# A minibinder against the strand face of glucans biosynthesis protein G

The surface this binder covers on glucans biosynthesis protein G, from Enterobacteriaceae, is a set of β-strands and the loops that adjoin them. Isoleucines form a hydrophobic patch on the strands, with arginines and polar side chains around it, and one loop presents a proline and a valine. Every structure and every statement about binding here comes from computation, not experiment.

Target sequence: MRRITLTLCRPAVLPATSSNRNLIRQPDGTIAFIVDFTGAEMKKLPADTPVTAQASIGDNAEIVENTVRYNPVTKGWRMILRVKVKDPKKTTDMRAALVNTDQTLSETWSYQLPANE

Starting binder, 89 residues: GSPYERETKEGVSYEEAREILAKYGAEDELEPVPVGESYWKLINIYEYENGITAYSMPYKSKEDAEKEVKYLKSKNKYAKFIILKITNN

The predicted pose of the binder on its target:
């Protein structure tokens, strides 16, 4: 009988959670997603931690900006993910997580942009 | 550029900042701070024929916010900016 799996049920460490702050349609036709990440373990990180976003997007769009900035008020990080949709009549799926080099710091943020008709 | 291309305002209370941000649909982007603390917020505003779109970002210093303004202007000459020094009184 294995007991190791659930004794490692990560009760001590939870990844940072994401919060959608805004969705902004830009005059150049791109769309910016403003996403805040915070959590108890993330708040322990130094402000100068080199946090970046690992983001992916389906083939109906491309990422044109992927910026992560420290938020000193929340002691978390804010991601600005700006995308350019190719065919507005199709949906666009995207995902992102914050990382420090090889360490994943957050849950995976996911969003499906609906088709525009 | 135009003088209104960038506006800087200091001494902005939390309630006033919320009102300003609400004009642009960005009031949920306002960070709470402890009483007596301050930070800088850059509001990036795009006006187009049928509306306004904006987003904001907090900074530790005015200089950091102004550096971002220079970067964003190099990408879009029609963007307008508001820089606020927000203090929770």
């Amino acid at each position: 009988m294995r007991r190791i799996t659930l004794t490692l049920c990560r009760p001590a460490v939870l990844p940072a959670t994401s919060s959608n702050r805004n969705l902004i349609r830009q005059p150049d036709g791109t769309i910016a997603f403003i996403v805040d990440f915070t959590g108890a373990e993330m708040k322990k990180l130094p402000a100068d931690t080199p946090v970046t976003a690992q983001a992916s997007i389906g083939d109906n769009a491309e990422i044109v900006e992927n910026t992560v900035r420290y938020n000193p008020v929340t002691k978390g990080w804010r991601m600005i993910l700006r995308v350019k949709v190719k065919d507005p009549k199709k949906t666009t799926d995207m995902r992102a997580a914050l990382v420090n080099t090889d360490q994943t710091l957050s849950e995976t943020w996911s969003y499906q942009l609906p088709a525009n008709e | 550029g135009s003088p209104y291309e960038r506006e800087t305002k200091e001494g902005v209370s939390y309630e006033e900042a919320r009102e300003i941000l609400a004009k642009y649909g960005a009031e949920d982007e306002l960070e709470p701070v402890p009483v007596g603390e301050s930070y800088w917020k850059l509001i990036n505003i795009y006006e187009y024929e049928n509306g306004i779109t904006a987003y904001s970002m907090p900074y530790k210093s005015k200089e950091d916010a102004e550096k971002e303004v220079k970067y964003l202007k190099s990408k879009n000459k029609y963007a307008k900016f508001i820089i606020l020094k927000i203090t929770n009184n």

In the starting model, the binder's third strand runs across this face. Its Y55 rests on target I24, I34 and I80, its M57 lies against R69, R78 and I80, and the backbone of its S56 hydrogen-bonds to R78. The binder's second strand reaches target Q26, P27 and V73, its second helix offers E68 to target R69, and an acidic loop meets target R21, N22 and R78.

Each trial mutates the incumbent, the best design so far, and is compared with it. Mutations always refer to the binder.

## The third strand and the acidic loop

Trial 1 is P58D, which according to the prediction makes the binder far better at holding the target. The proline in the third strand simply leans on target N71. Aspartate keeps that contact, adds a hydrogen bond to N71 and touches V73. The pose shifts too: binder E29 leaves target N22 for a salt bridge with R78, E31 meets T74, E68 settles against R69, and D28 loses its backbone bond to R21. A short carboxylate suits an asparagine's amide, though the rearrangement may supply part of the gain. This variant becomes the incumbent.

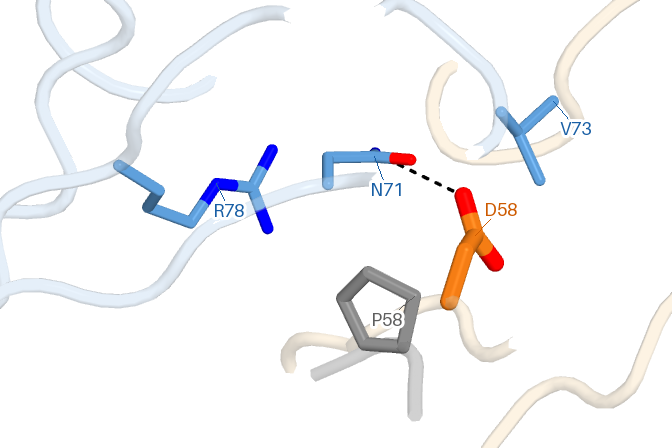
P58D beside target N71, V73 and R78, with the old side chain gray, the new one orange and target residues blue, as in all the close-ups. In every panel, a dashed line is a polar contact in that particular model; the text goes by what most predictions agree on, which may be fewer bonds.

Trial 2 makes G25F, and predicted binding deteriorates sharply. The loop glycine hydrogen-bonds through its backbone to target R21, whereas the variant cannot be placed reliably on the target. The loop may need glycine's conformational freedom, or lack room for a ring. G25 stays.

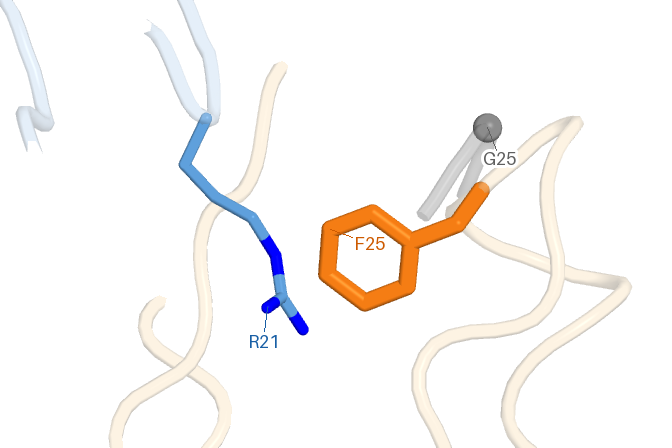
G25F, shown with target R21.

Trial 3 pairs D28L with T53F, and with both made, binding is likely to be much poorer. In the incumbent, binder D28 lies against target N20 and T53 hydrogen-bonds to the backbone of R25. The variant has no trustworthy pose. Both mutations replace a small polar group with a larger hydrophobic one, so either could be responsible, and neither is kept.

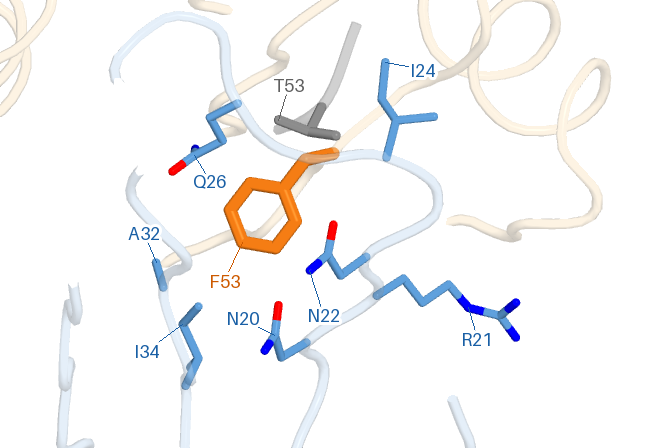
T53F among target N20, R21, N22, I24, Q26, A32 and I34.

## The second helix

In trial 4, the binder with Y71R is predicted to underperform the incumbent by a wide margin. The tyrosine only grazes target E65, T67 and R69. Arginine might have paired with E65, but the model puts its charge near R69, and repulsion is a plausible cause of the loss. The tyrosine remains.

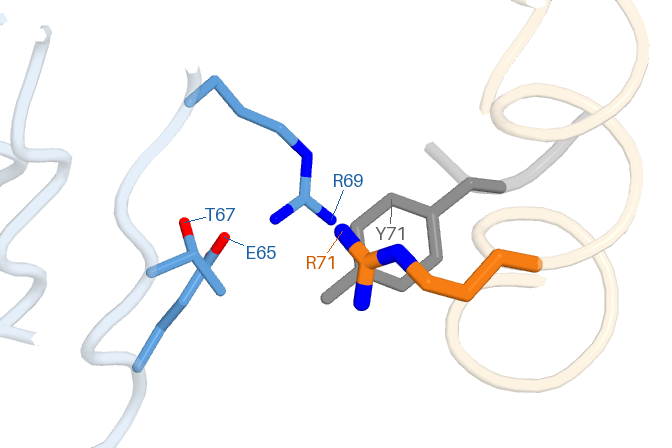
Y71R facing target E65, T67 and R69.

Trial 5 tests the next residue, and the L72K variant is predicted to bind the target better. Leucine has no consistent partner, while lysine forms a salt bridge with target E65. Compared with the previous trial, this suggests that positive charge on the helix helps when it finds the glutamate and hurts when it meets the arginine. K72 joins D58 in the incumbent.

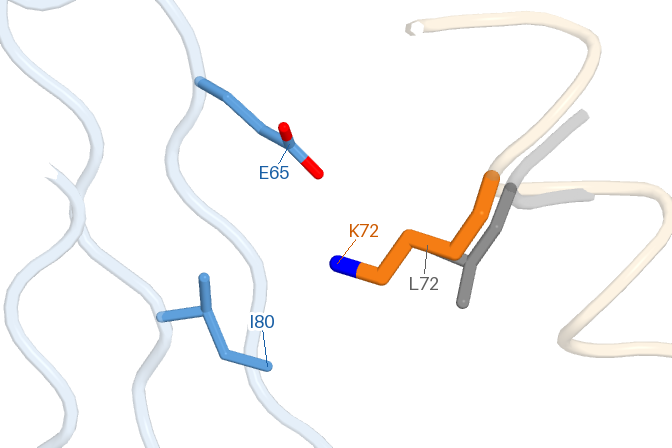
L72K with target E65 and I80.

## Around target N71 and V73

Trial 6 restores the original proline with D58P, after which the binder is expected to hold on far more loosely than the incumbent. Aspartate bonds to target N71 and lies against N71 and V73; with proline, no dependable complex emerges. Proline cannot make that side-chain hydrogen bond, which supports the reading of trial 1. D58 is retained.

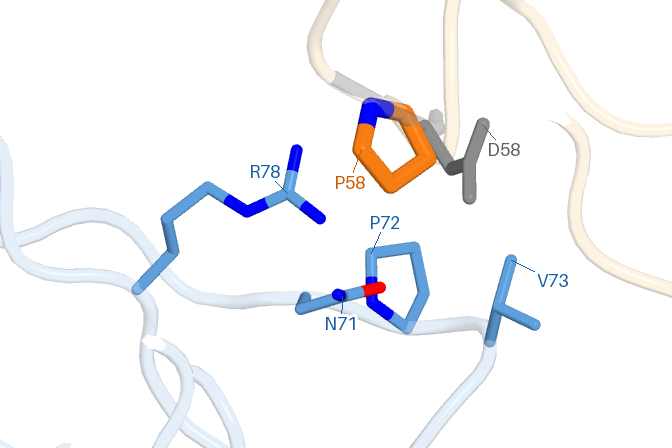
D58P near target N71, P72, V73 and R78.

Trial 7, V35I, leaves the binder no better or worse at holding the target, according to the prediction. Neither side chain at this loop position makes lasting contact with the target, so the extra carbon presumably has nothing to meet. The incumbent is unchanged.

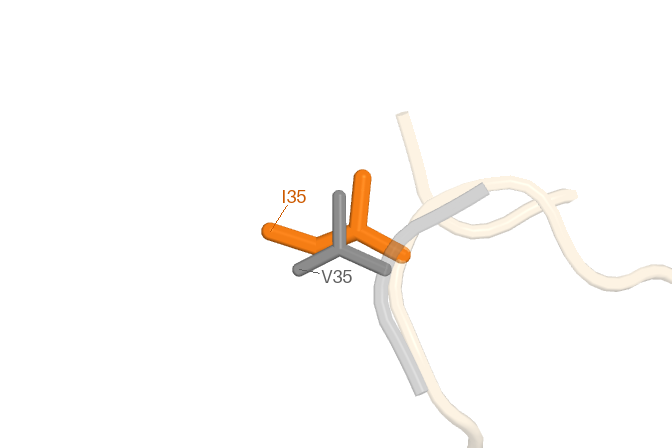
V35I, with no target residue close enough to be drawn.

## The flanks near target R82 and P27

Trial 8 introduces K75Y, and modelled binding deteriorates. The helix lysine brushes target R82, whereas tyrosine lies against E65. A ring may be a poor neighbor for the carboxylate that pairs with binder K72, but the contacts give no clear explanation. The lysine stays.

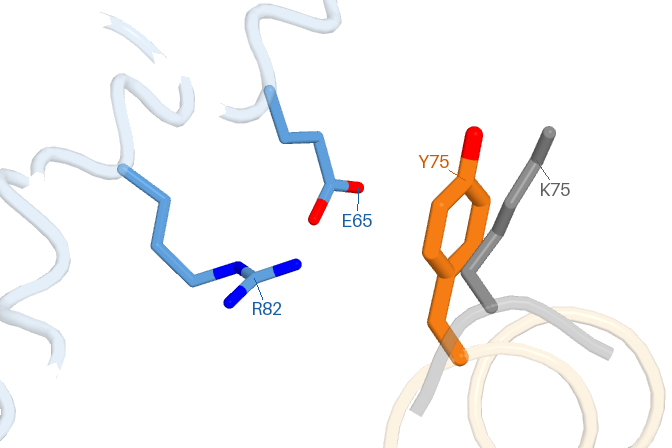
K75Y with target E65 and R82.

Trial 9 combines Y46V and E47F in the second strand, and binding is likely to be comparable. Binder Y46 covers target I24, Q26 and P27; valine keeps I24 and Q26 but falls short of P27. Position 47 merely skims P27 as either residue. The full reach of the tyrosine seems dispensable, at least alongside F47. Neither mutation is carried forward.

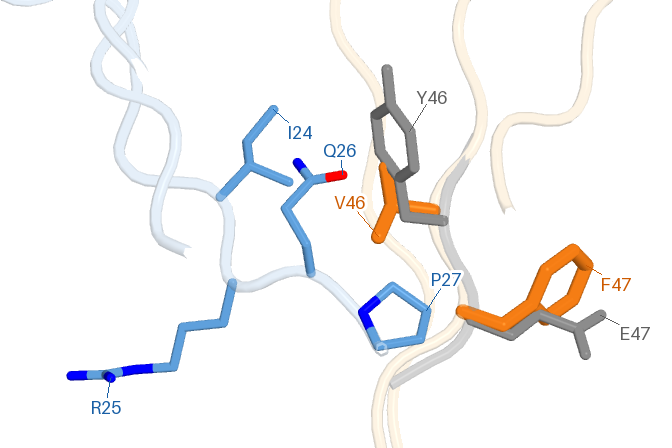
Y46V and E47F beside target I24, R25, Q26 and P27.

## The binder loop over target V73

In trial 10, the binder with V33P is predicted to fall far short of the incumbent. The valine's slight contact with target V73 disappears, and binder E31 loses its contact with T74. Such a light touch seems too little to explain the drop. Proline more probably constrains the loop backbone and disturbs its neighbors. It is discarded.

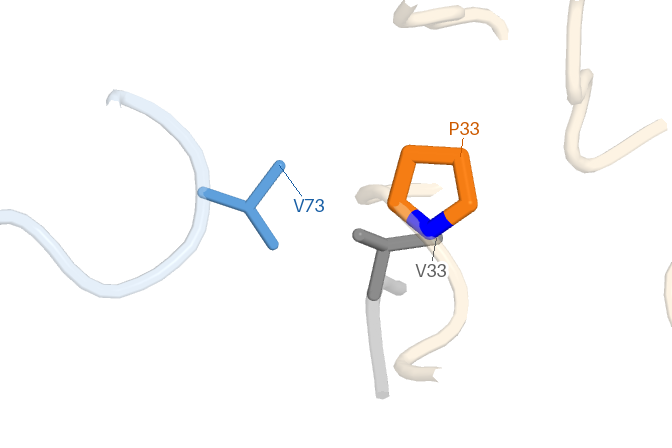
V33P next to target V73.

Trial 11 mutates the same residue, and the V33L variant is predicted to bind about as well as the incumbent. Leucine grazes target V73 just as valine does. The position evidently tolerates a longer aliphatic side chain, consistent with a backbone problem in the previous trial. Valine stays.

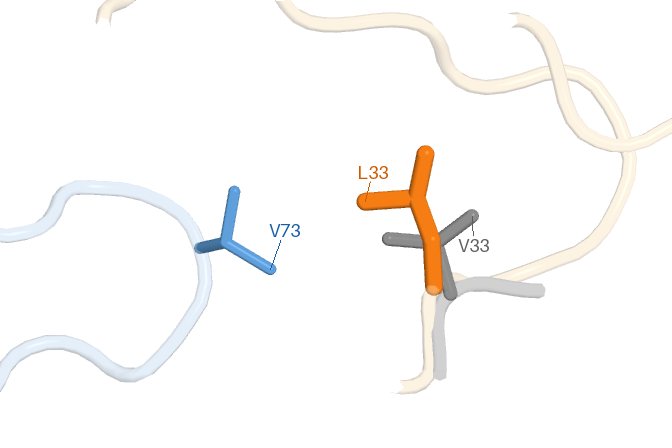
V33L next to target V73.

## Across the two central strands

Trial 12 makes Y39M and Y46L, after which the modelled binder holds on much more loosely. In the incumbent, Y39 rests on target V73 and Y46 on I24, Q26 and P27; the variant finds no convincing placement. Since position 46 accepted valine in trial 9, suspicion falls on Y39M, although leucine is not valine and neither mutation is tested alone. Both are dropped.

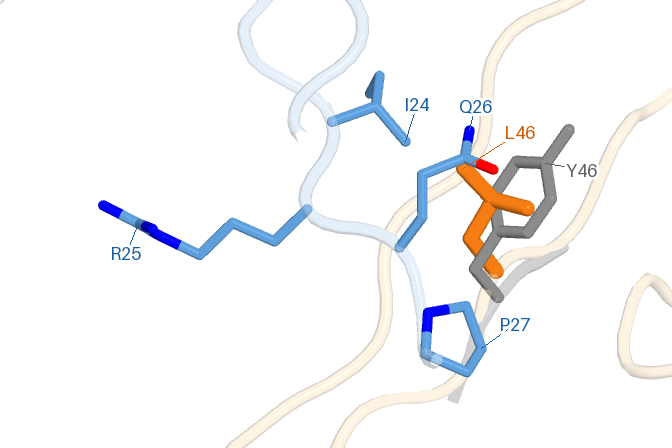
Y46L with target I24, R25, Q26 and P27, the variant being laid onto the earlier design's pose.

Trial 13 is D58Y, which the prediction says makes the binder far worse at holding the target. The ring touches target N71, P72 and V73, but the hydrogen bond to N71 is gone and the pose shifts. Binder Y59 now meets target R69, while E31 leaves T74, Y39 leaves V73 and K60 leaves P72. Binder E68 also comes close to the like-charged E65. The added bulk apparently displaces the surrounding contacts, and aspartate is kept.

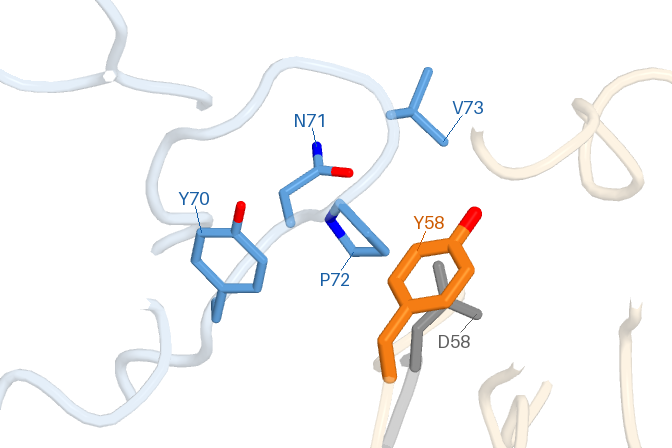
D58Y with target Y70, N71, P72 and V73, the old binder being laid onto the new pose.

Trial 14 pairs A54V in the third strand with E68Y in the helix, and predicted binding deteriorates severely. Binder A54 only skirts target I24, while E68 lies along R69 and forms a salt bridge with it. No reliable pose is found for the variant. Losing the charge pair is an obvious candidate, but crowding by valine cannot be excluded. The incumbent stands.

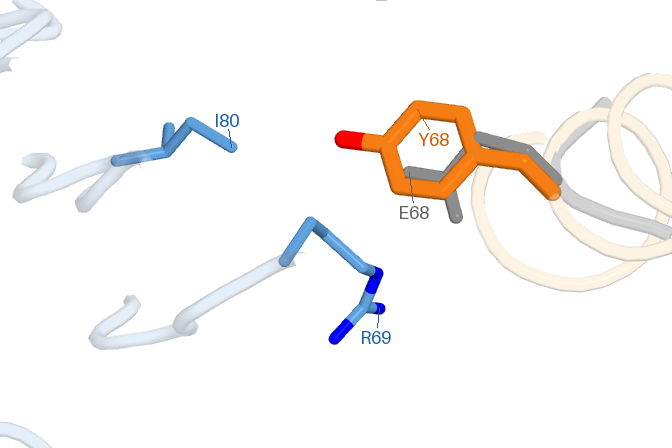
E68Y with target R69 and I80, the variant being laid onto the earlier design's pose.

Trial 15 makes Y39R and E47Q, with which binding is likely to be far poorer. Binder Y39 normally sits against target V73 and E47 just reaches P27, but this variant's position on the target is uncertain. Position 47 accepted phenylalanine in trial 9, so the loss of Y39 again looks the likelier cause, though it is still not isolated. Neither mutation is adopted.

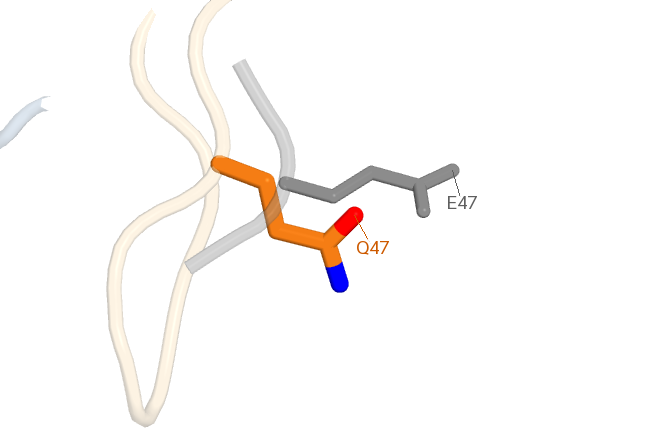
E47Q in the variant laid onto the earlier design's pose, with no target residue close enough to be drawn.

## The third strand from target R25 to R78

In trial 16, the binder with P32N and T53S is predicted to outbind the incumbent. Loop position 32 grazes target V73 both before and after. T53, which in this incumbent rests on target I24 without its earlier hydrogen bond, gives way to a serine that keeps I24 and bonds to the backbone of R25. Shedding the methyl may let the hydroxyl approach more easily, but freeing the loop from proline could also contribute. Both mutations enter the incumbent.

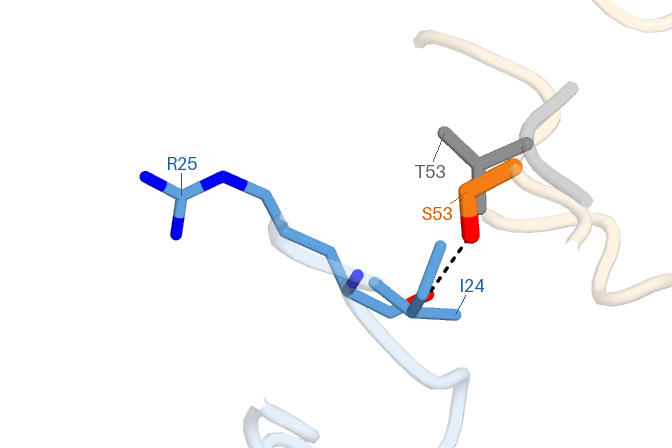
T53S beside target I24 and R25.

Trial 17 gives the D58E and K75E variant, which is predicted to bind much worse. In the incumbent, D58 hydrogen-bonds to target N71 and the backbone of K75 bonds to R82. The variant yields no credible complex. Glutamate may be too long at 58, or may repel target E65 at 75, and the trial cannot separate these. Both are set aside.

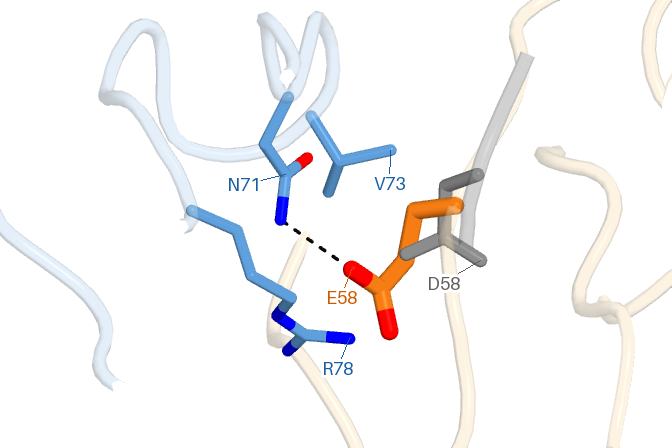
D58E near target N71, V73 and R78.

Trial 18 combines D28T and S53T, after which the binder is expected to hold on far more loosely. T28 keeps the backbone bond that D28 makes to target R21 and adds a bond to that residue's backbone. T53 touches I24 and Q26 but loses serine's bond to R25. The pose shifts: binder G25 and E29 engage target N22, while Y46 leaves I24, Y48 leaves R25 and E68 no longer lies snugly against R69. This fits a preference for serine at 53, although D28T may share the blame. Neither is kept.

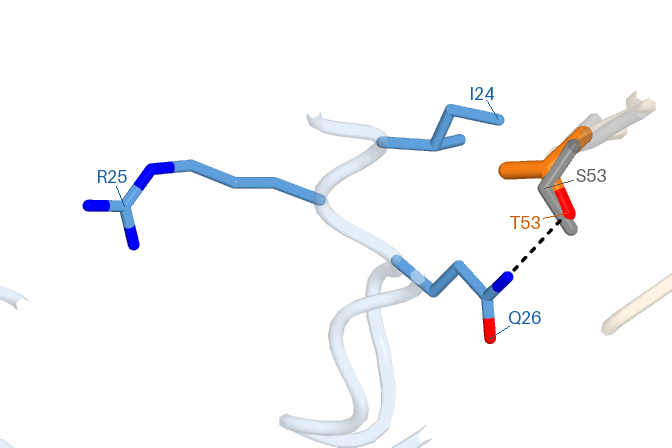
S53T with target I24, R25 and Q26, the old binder being laid onto the new pose.

Trial 19 is S56D, which according to the prediction leaves the binder far worse at holding the target. An acid near target R78 sounds attractive, but aspartate only keeps the backbone hydrogen bond that serine makes, and forms no salt bridge. Meanwhile binder Y55 loses target I80 and E68 loses its close fit against R69. The larger, charged side chain probably unsettles the strand's seating. Serine stays.

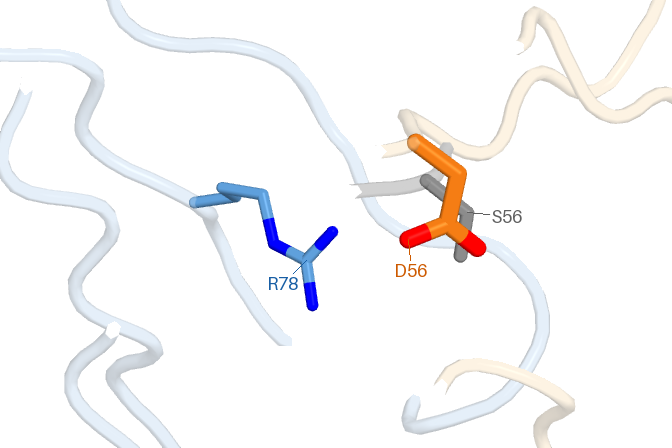
S56D beside target R78.

## The whole interface

The best design is the one from trial 16, carrying P32N, T53S, P58D and L72K. It is predicted to bind far better than the start, and its interface is modelled with confidence.

Final sequence: GSPYERETKEGVSYEEAREILAKYGAEDELENVPVGESYWKLINIYEYENGISAYSMDYKSKEDAEKEVKYKKSKNKYAKFIILKITNN

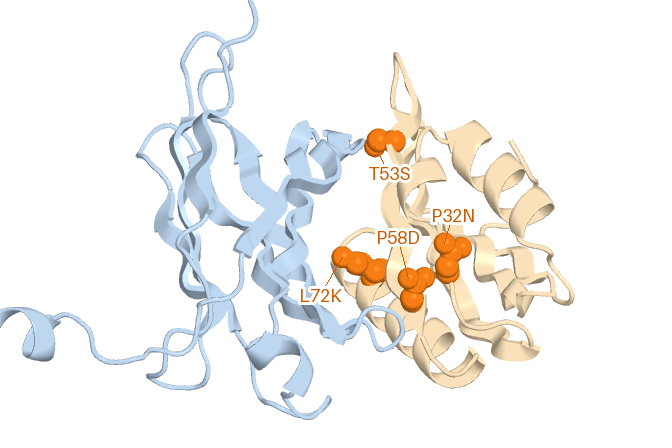
The final complex, with the target pale blue, the binder pale orange and the side chains that differ from the start as orange spheres.

The predictions favor a binder whose third strand sits closely on the target. Binder Y55 covers target I24, I34 and I80, and M57 lies against R69 and I80, though neither is mutated here. Around them the preference is for short polar side chains: aspartate at 58 for target N71, serine at 56 where the backbone meets R78, and probably serine at 53 for the backbone of R25.

At the edges, the models favor matched charges, with binder K72 on target E65, E68 on R69, and E29 on R21 and R78. They also support keeping G25, Y71, K75 and, less certainly, Y39 against target V73. Positions 35, 46 and 47 appear more forgiving.

The predictions argue against proline or tyrosine at 58, aspartate at 56, proline at 33, phenylalanine at 25, and a positive charge at 71 beside target R69. None of the variants that introduce an aromatic ring improves predicted binding. The modelled gains come with well-placed hydrogen bonds and salt bridges around the existing hydrophobic contact.